# Designing a nanobody against a DUF406 family protein

The target is a DUF406 family protein from Tolumonas.

Target sequence: MTTVDHMEEVCEACGCVAEVGTIIRDGDDLVMIPVEGDNEEDARARQERYIAVAKEACPDVLVSSELQTVEDGVVLNTTLQFTCTAEKMIFEMRARFVR

Starting nanobody, numbered sequentially along its chain: EVQLLESGGGLVQAGDSLRLSCAASGRTYYVFVMGWFRQAPGKEREFVAAIYRVIDRTYYADSVKGRFTISRDNAKNTVYLQMNSLKPEDTAIYYCAAQDGTLSGSSSDPSSYNYWGQGTQVTVSS

This is the structural model for those sequences.
Amino acid sequence: MTTVDHMEEVCEACGCVAEVGTIIRDGDDLVMIPVEGDNEEDARARQERYIAVAKEACPDVLVSSELQTVEDGVVLNTTLQFTCTAEKMIFEMRARFVR
Amino acid sequence: EVQLLESGGGLVQAGDSLRLSCAASGRTYYVFVMGWFRQAPGKEREFVAAIYRVIDRTYYADSVKGRFTISRDNAKNTVYLQMNSLKPEDTAIYYCAAQDGTLSGSSSDPSSYNYWGQGTQVTVSS
Repeated sequence: MTTVDHMEEVCEACGCVAEVGTIIRDGDDLVMIPVEGDNEEDARARQERYIAVAKEACPDVLVSSELQTVEDGVVLNTTLQFTCTAEKMIFEMRARFVR
Repeated sequence: EVQLLESGGGLVQAGDSLRLSCAASGRTYYVFVMGWFRQAPGKEREFVAAIYRVIDRTYYADSVKGRFTISRDNAKNTVYLQMNSLKPEDTAIYYCAAQDGTLSGSSSDPSSYNYWGQGTQVTVSS
């Protein structure tokens, strides 16, 4: 198993009181969402709803985007980088309502 | 549906270099991660390297770190694996793989990949 060593400190800010939220594997800190829209404005509005939920779970979440034009609109490929697995899990539970 | 086509395999001597290519076509705009796996006869498929589309992140298996480099050309929807200082134990069929959408596993887990190429043979003789 290959892991990325991106741990400088145990994550204490994310509610990982029992140290459960340690990032262990590559991708444990990421959520990758292809946000579809009729146009860029529509896709970004949908993305903002995901970002709002993500910031509630993790104020320091990092957002990266890549816009792709497709035949029927656009896809705004979104990557959210969380600080620990616990924040990612909280986001995933809450994001069910953004769909 | 994404189609992946590997190329660049062959027979080389230990110590040589070889560059593999993987061209993606179809619904490539949903692809977030591309990677390379390899399978030697009688062994399970093992992770080699992966690269993310949107963020600047790469991963390598410990056995290839420092010798192999994964890279991508977004305009061509192509990823490359530069393999330097090849050893006989690098002999395998090399597979390109791709993931669409959110990872719940890791980039090194083959069960996390939705699309696979047909493979290209790399043979390294002593």

All structures and binding effects here are computed estimates that await testing in the laboratory.

## CDR2 and CDR3 around target residues 26 to 32

The first variant pairs R57H in CDR2 with G101W in CDR3, and its predicted annotation is strongly affinity-reducing. In the starting design, binder Arg57 forms a salt bridge with target Asp29, lies against Leu30 and hydrogen-bonds to Gln81. Binder Gly101 only grazes target Met32 and Pro34. The variant cannot be placed reliably on the target. Histidine is shorter than arginine and mostly uncharged, and tryptophan may not fit where glycine does, so either mutation could be responsible.

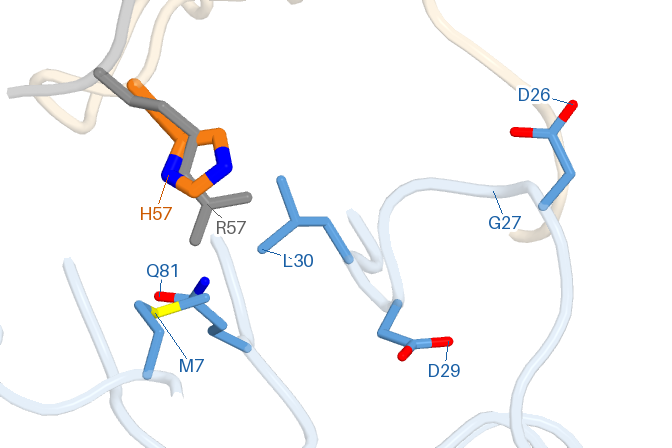
R57H near target Asp29, Leu30 and Gln81, with the old side chain in gray, the new one in orange and target residues in blue. Each close-up shows one of several predicted models, with close polar atoms joined by dashes; only those that persist from model to model count as bonds in the text.

On this prediction, Y52F in CDR2 would make binding weaker. Binder Tyr52 rests on Leu30 and Met32 of a target strand, and phenylalanine keeps that packing. The contacts therefore do not explain the loss, although the chemistry points to the hydroxyl, the only group removed. The starting design remains the parent sequence.

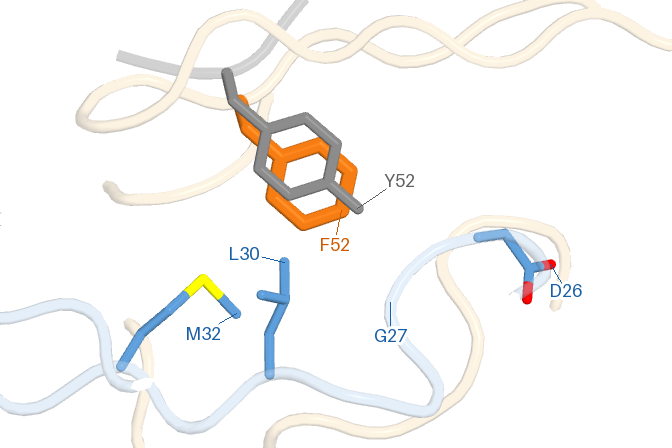
Y52F with target Asp26, Leu30 and Met32.

For Q99R and L103W together in CDR3, the computed call is that binding is up. Binder position 99 has no persistent target contact as either glutamine or arginine. Binder Leu103 only brushes target Met32 and Lys88, whereas Trp103 packs against Met32 and forms a backbone-to-backbone hydrogen bond with it. Binder Arg57 gives up its hydrogen bond to target Gln81. The larger ring is a plausible source of the gain, but this pair cannot separate the two effects. Both mutations enter the parent sequence.

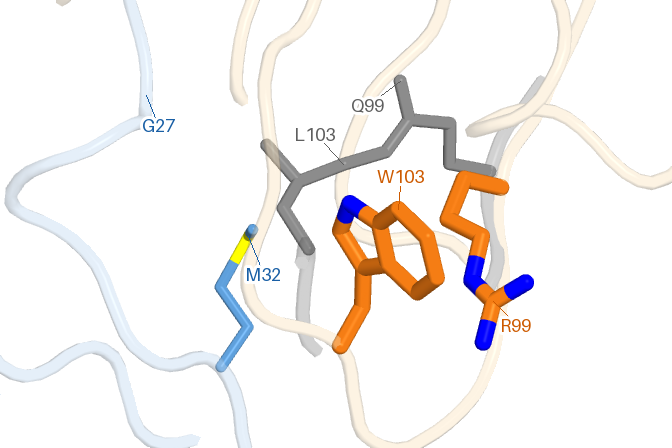
L103W and Q99R with target Gly27 and Met32.

Combining Y52H in CDR2 with S106A in CDR3 is annotated as strongly affinity-reducing in the model. In the updated parent sequence, binder Tyr52 hydrogen-bonds to target Asp26 and packs against Asp26, Leu30 and Met32. The smaller histidine merely skims the latter two. Binder Ser106 lies against target Arg25 and hydrogen-bonds to the Asp26 backbone, while alanine, lacking a hydroxyl, hardly meets Asp26.

Binder Val54 also leaves target Ser65, Asn77 and Thr79, although Arg57 regains its bond to target Gln81. Both mutations remove a hold on the same target loop, and either may matter.

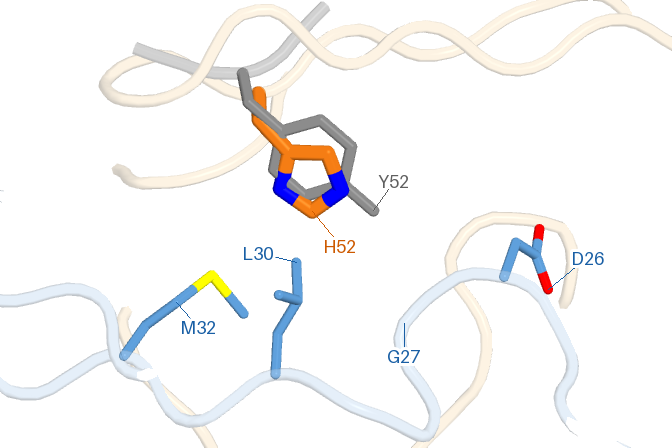
Y52H with target Asp26, Leu30 and Met32.

## CDR1 on the strands, CDR3 beside the Asp26 loop

The prediction for F32Y in CDR1 is that it would make binding much weaker. Binder Phe32 sits against target Met32, Ile33, Pro34 and Asn77. Tyrosine keeps most of this packing and adds hydrogen bonds to Asn77 and the Ile33 backbone. Farther away, binder Arg57 trades a salt bridge with target Asp26 for a hydrogen bond to Gln81, and binder Ser106 comes off target Arg25. Accommodating the hydroxyl may shift the whole binder. New hydrogen bonds do not guarantee a better design.

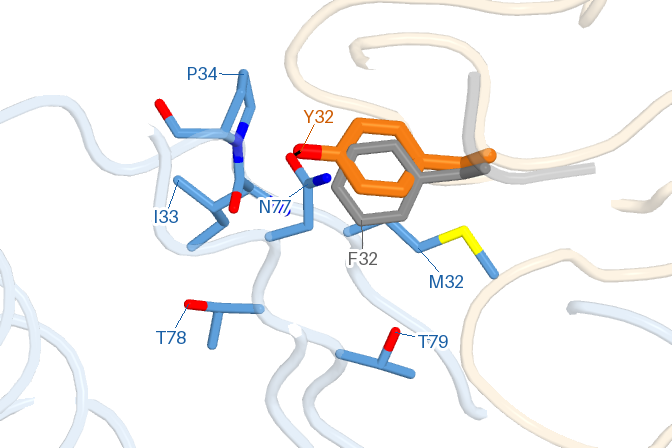
F32Y with target Met32, Ile33, Pro34 and Asn77.

The call for D109S in CDR3 is that predicted binding is roughly flat. Binder Asp109 forms a salt bridge with target Arg25, and neutral serine finds no lasting partner. Binder Tyr52 and Arg57 lose their polar links to target Asp26, and Arg57 leaves Leu30. In exchange, binder Tyr59 packs on target Gly27 and hydrogen-bonds to its backbone, while binder Ser104 meets target Lys88. These gains may offset the losses, and the parent sequence keeps Asp109.

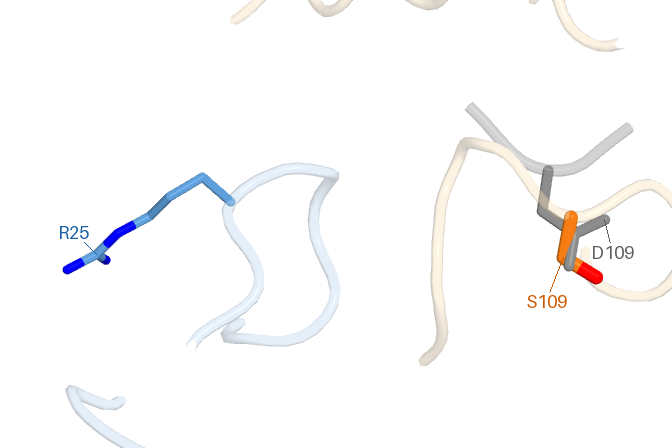
D109S with target Arg25.

Next door, S108T receives a computed annotation of affinity-reducing. Binder Ser108 makes only glancing contact with target Arg25. Threonine, with its extra methyl group, packs against target Asp26, and that aspartate loses its hydrogen bond with binder Tyr52 and its salt bridge with Arg57. The added bulk seems to disturb a polar network worth more than the new packing.

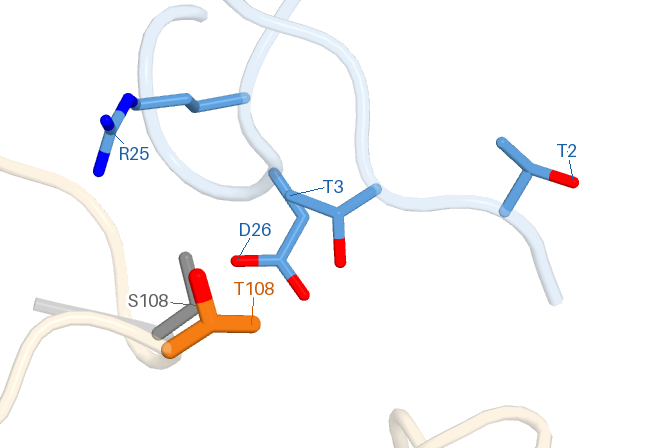
S108T with target Arg25 and Asp26.

By this estimate, Y30H in CDR1 would make binding little different. Binder Tyr30 packs against target Pro34, Glu36 and Val75 and hydrogen-bonds to Glu36. Histidine retains everything except the Glu36 packing, and binder Ser104 gains a hydrogen bond to target Lys88. A ring that can donate a hydrogen bond appears sufficient here. The parent sequence stays with tyrosine.

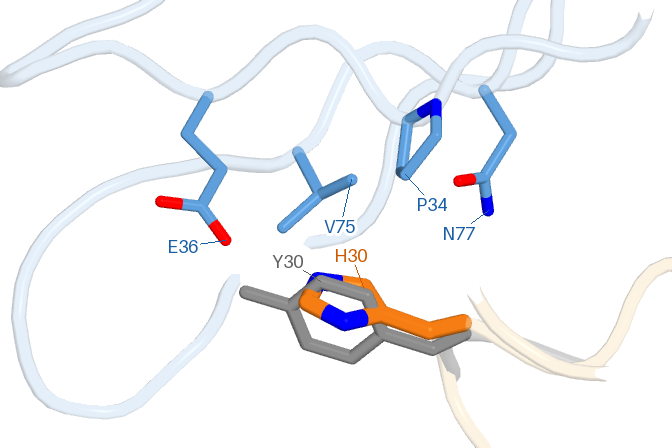
Y30H with target Pro34, Glu36 and Val75.

## The CDR3 backbone and the Met32 strand

Here is the modelled call for D100L in CDR3: binding is up. Neither aspartate nor leucine at this binder position keeps contact with the target, but the neighbours change. Binder Thr102 gains a backbone-to-backbone hydrogen bond with target Met32. Binder Trp103 now packs against Glu92 in a target helix, and its backbone hydrogen-bonds to Lys88. The effect is probably indirect, through the shape of the loop or the removal of a negative charge near an acidic target. Leu100 joins the parent sequence.

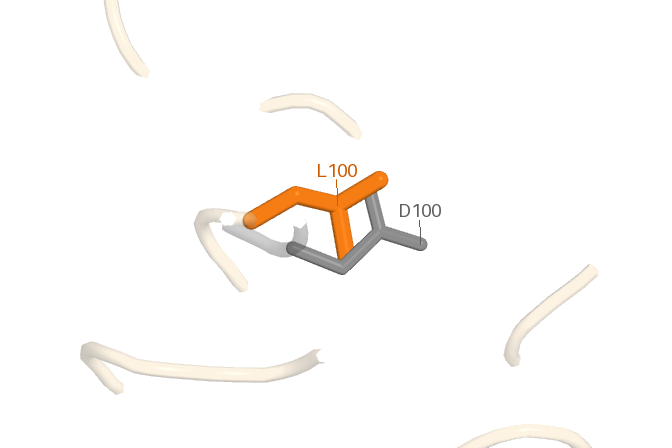
D100L, with no target residue near enough to be drawn.

The predicted annotation for S107P in CDR3 is strongly affinity-reducing. Binder Ser107 hydrogen-bonds to target Asp26, including a link between the two backbones. Proline has neither a hydroxyl nor a backbone NH, and it scarcely reaches Asp26. Binder Tyr52 and Arg57 lose their hold on that aspartate too, which suggests that Ser107 helps organize the whole cluster.

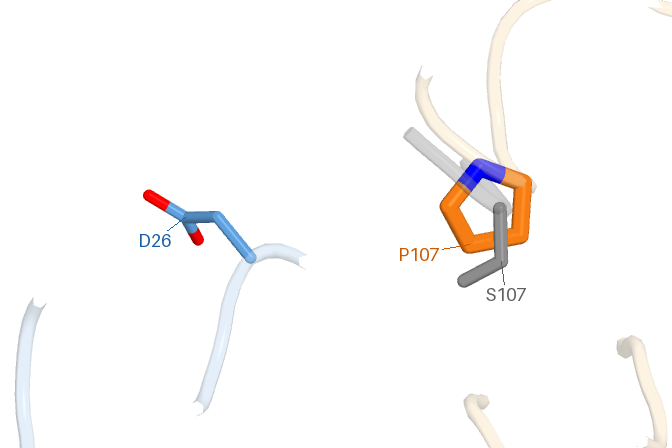
S107P with target Asp26.

According to the model, T102S in CDR3 would make binding stronger. Threonine and serine at this binder position form the same backbone hydrogen bond with target Met32, so the contacts offer no explanation. Dropping a methyl group may let the loop settle more comfortably against the strand. Ser102 is carried into the parent sequence.

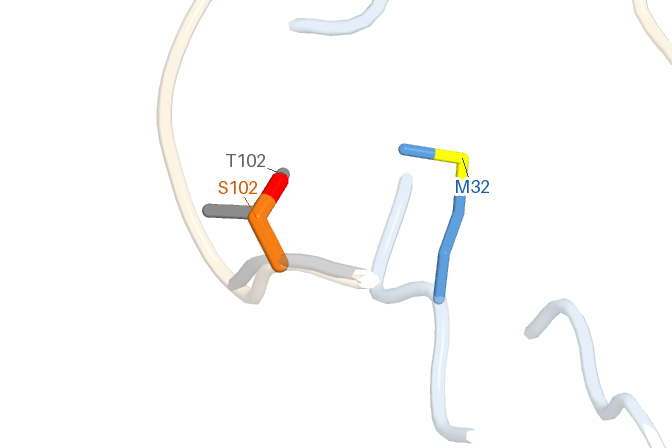
T102S with target Met32.

For F32A in CDR1, the call is that computed binding is sharply down. Of the target surface covered by binder Phe32, alanine retains only Met32 and gives up Ile33, Pro34 and Asn77. Binder Val54 also loses target Thr79, and binder Arg99 loses the packing it has by now acquired on target Met32. Removing the ring probably leaves a gap at the centre of the interface. Together with F32Y, this suggests a site closely matched to phenylalanine.

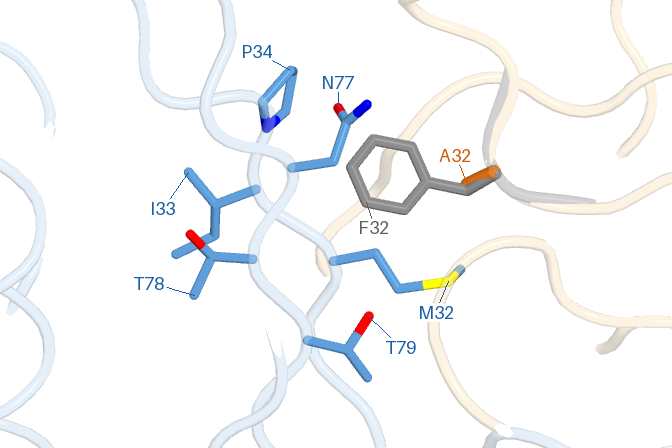
F32A with target Met32, Ile33, Pro34 and Asn77.

Back in CDR3, S102N is annotated as affinity-reducing by the prediction. Asparagine preserves the backbone bond that binder Ser102 makes with target Met32, so again the contacts are uninformative. Serine is smaller than both threonine and asparagine and fares better than either, which hints at limited room.

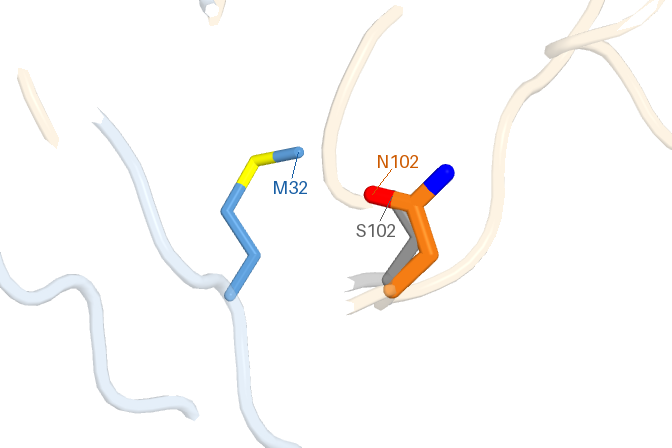
S102N with target Met32.

## Aromatic positions across the interface

As modelled, Y30S with F32W in CDR1 would make binding much weaker. No dependable arrangement of the complex emerges. Serine removes the binder ring that covers target Pro34, Glu36 and Val75, while tryptophan enlarges the one against target Met32, Ile33, Pro34 and Asn77. Lost packing at the first site and crowding at the second are both plausible, and they cannot be told apart here.

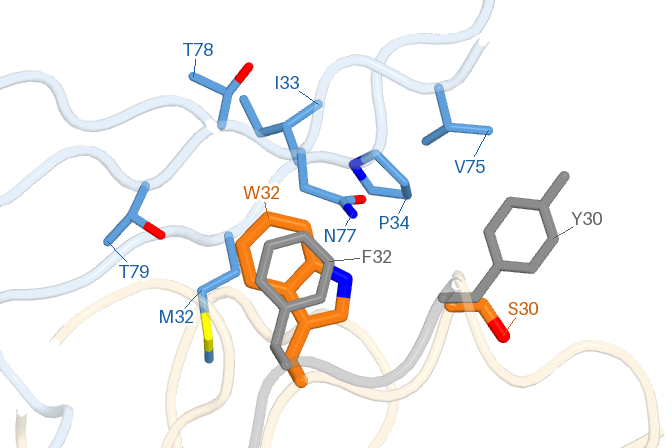
F32W and Y30S with target Met32, Pro34, Val75 and Asn77.

The call for Y52Q with Y59W in CDR2 is that expected binding is down. Binder Gln52 stays on target Met32 and finds a hydrogen bond to Thr79, but it lacks tyrosine's contacts with Asp26 and Leu30. Binder position 59 moves from target Asp26 to Leu30 on becoming tryptophan. Binder Arg57 loses target Asp26 and Leu30, and binder Val54 loses target Asn77. The pair appears to pull CDR2 away from Asp26, with neither mutation's share known.

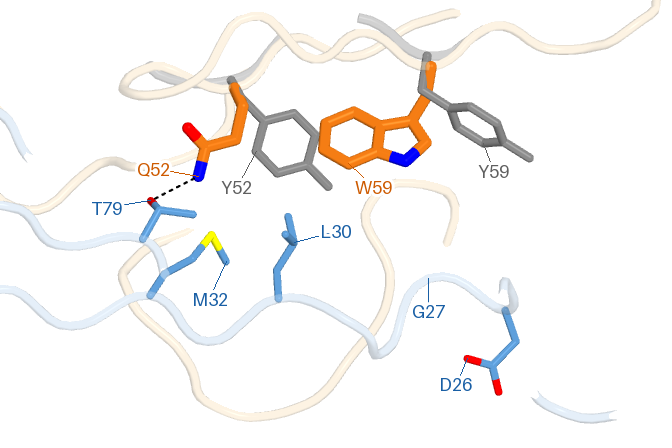
Y52Q and Y59W with target Asp26, Leu30, Met32 and Thr79.

For Y52E alone, the computed annotation is strongly affinity-reducing. The model finds no convincing way to seat this variant. Glutamate replaces the binder ring lying on target Leu30 and Met32 and would put a negative charge beside target Asp26. Repulsion and lost packing are likely causes. Every replacement tried here gives up tyrosine's combination of a large ring and a hydroxyl.

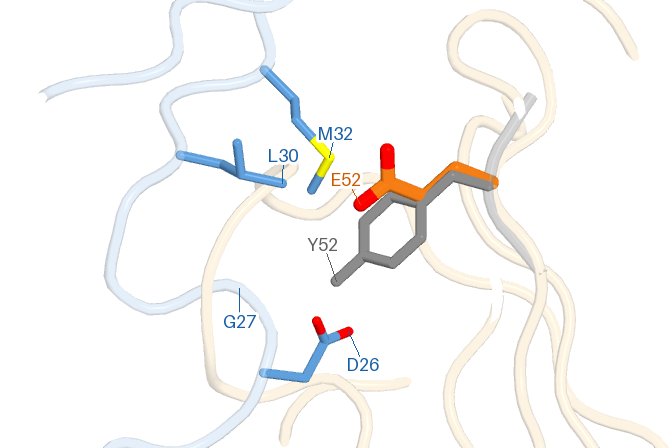
Y52E, laid onto the parent sequence's pose, with target Asp26, Leu30 and Met32.

On this prediction, reversing the earlier CDR3 mutation with W103L would make binding much weaker. Binder Trp103 now spans target Val31 and Ile33 on the strand and the helical residues Tyr50, Glu92 and Ala95, with its backbone bonded to Lys88. Leucine holds none of these contacts. Because Arg99 stays in place, this variant isolates the tryptophan's value in the current parent sequence. Leucine is also hydrophobic, so the ring's size and flat shape probably matter.

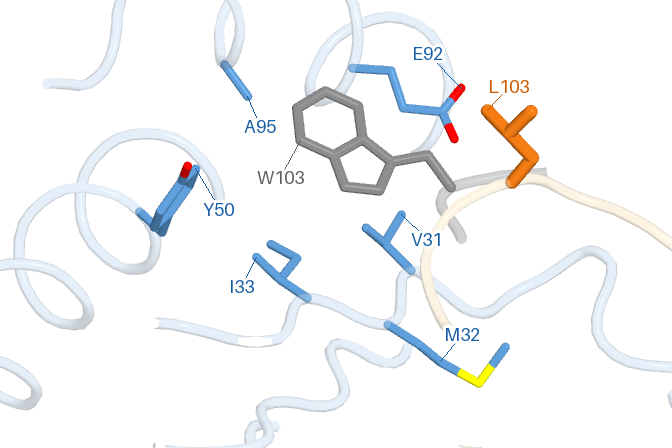
W103L with target Val31, Ile33, Tyr50, Glu92 and Ala95.

With F32P in CDR1 and W103G in CDR3, the predicted call is that binding is sharply down. The binder has no reliable position on the target. It loses both the ring against target Met32 and Pro34 and the ring between strand and helices. Proline also restricts the backbone, while glycine loosens it. The result agrees with the single mutations at these positions, though it does not apportion the loss.

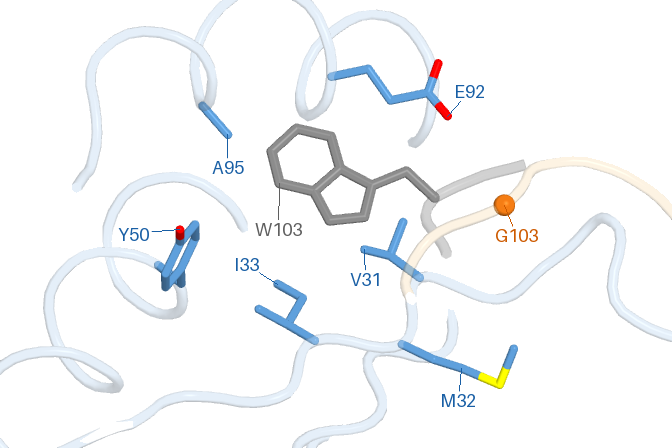
W103G, laid onto the parent sequence's pose, with target Val31, Ile33, Tyr50, Glu92 and Ala95.

## The whole interface

The best design carries Q99R, D100L, T102S and L103W, all in CDR3. It is predicted to bind far better than the starting nanobody, and its interface is modelled with confidence.

Final sequence: EVQLLESGGGLVQAGDSLRLSCAASGRTYYVFVMGWFRQAPGKEREFVAAIYRVIDRTYYADSVKGRFTISRDNAKNTVYLQMNSLKPEDTAIYYCAARLGSWSGSSSDPSSYNYWGQGTQVTVSS

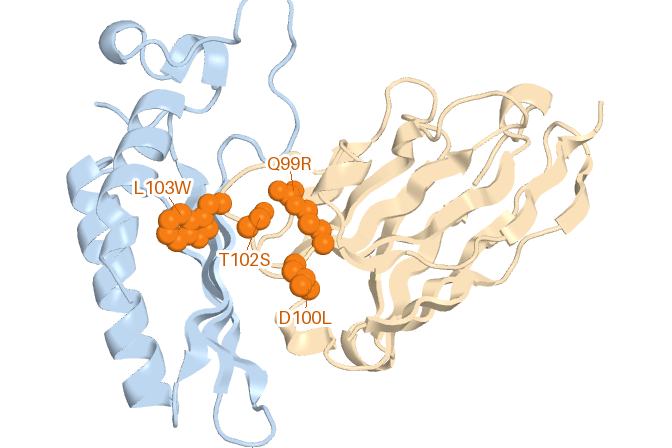
The final complex, with the target in pale blue, the binder in pale orange and the side chains that differ from the start as orange spheres.

The predictions favor a binder with aromatic side chains on both sides of the target's Met32 strand. Phe32 covers target Met32, Ile33, Pro34 and Asn77, while Trp103 fills the space between strand and helices. Binder position 102 pairs with the strand through its backbone and does best as serine, and position 100 prefers leucine to aspartate. Position 30 accepts tyrosine or histidine as a partner for target Glu36. Binder Tyr29, Arg53, Val54 and Ile55 cover neighbouring strands, but their preferences are untested.

At the target's Asp26 loop, the predictions favor hydrogen-bond donors and positive charge. Binder Tyr52, Ser106 and Ser107 bond to target Asp26, and binder Arg57 pairs with both Asp26 and Asp29. The salt bridge from binder Asp109 appears dispensable.

The changes to avoid are a hydroxyl or a small side chain at binder position 32, a smaller residue at 103, extra bulk at 102 or 108, proline at 107, and loss of the tyrosine at 52, especially to an acidic residue.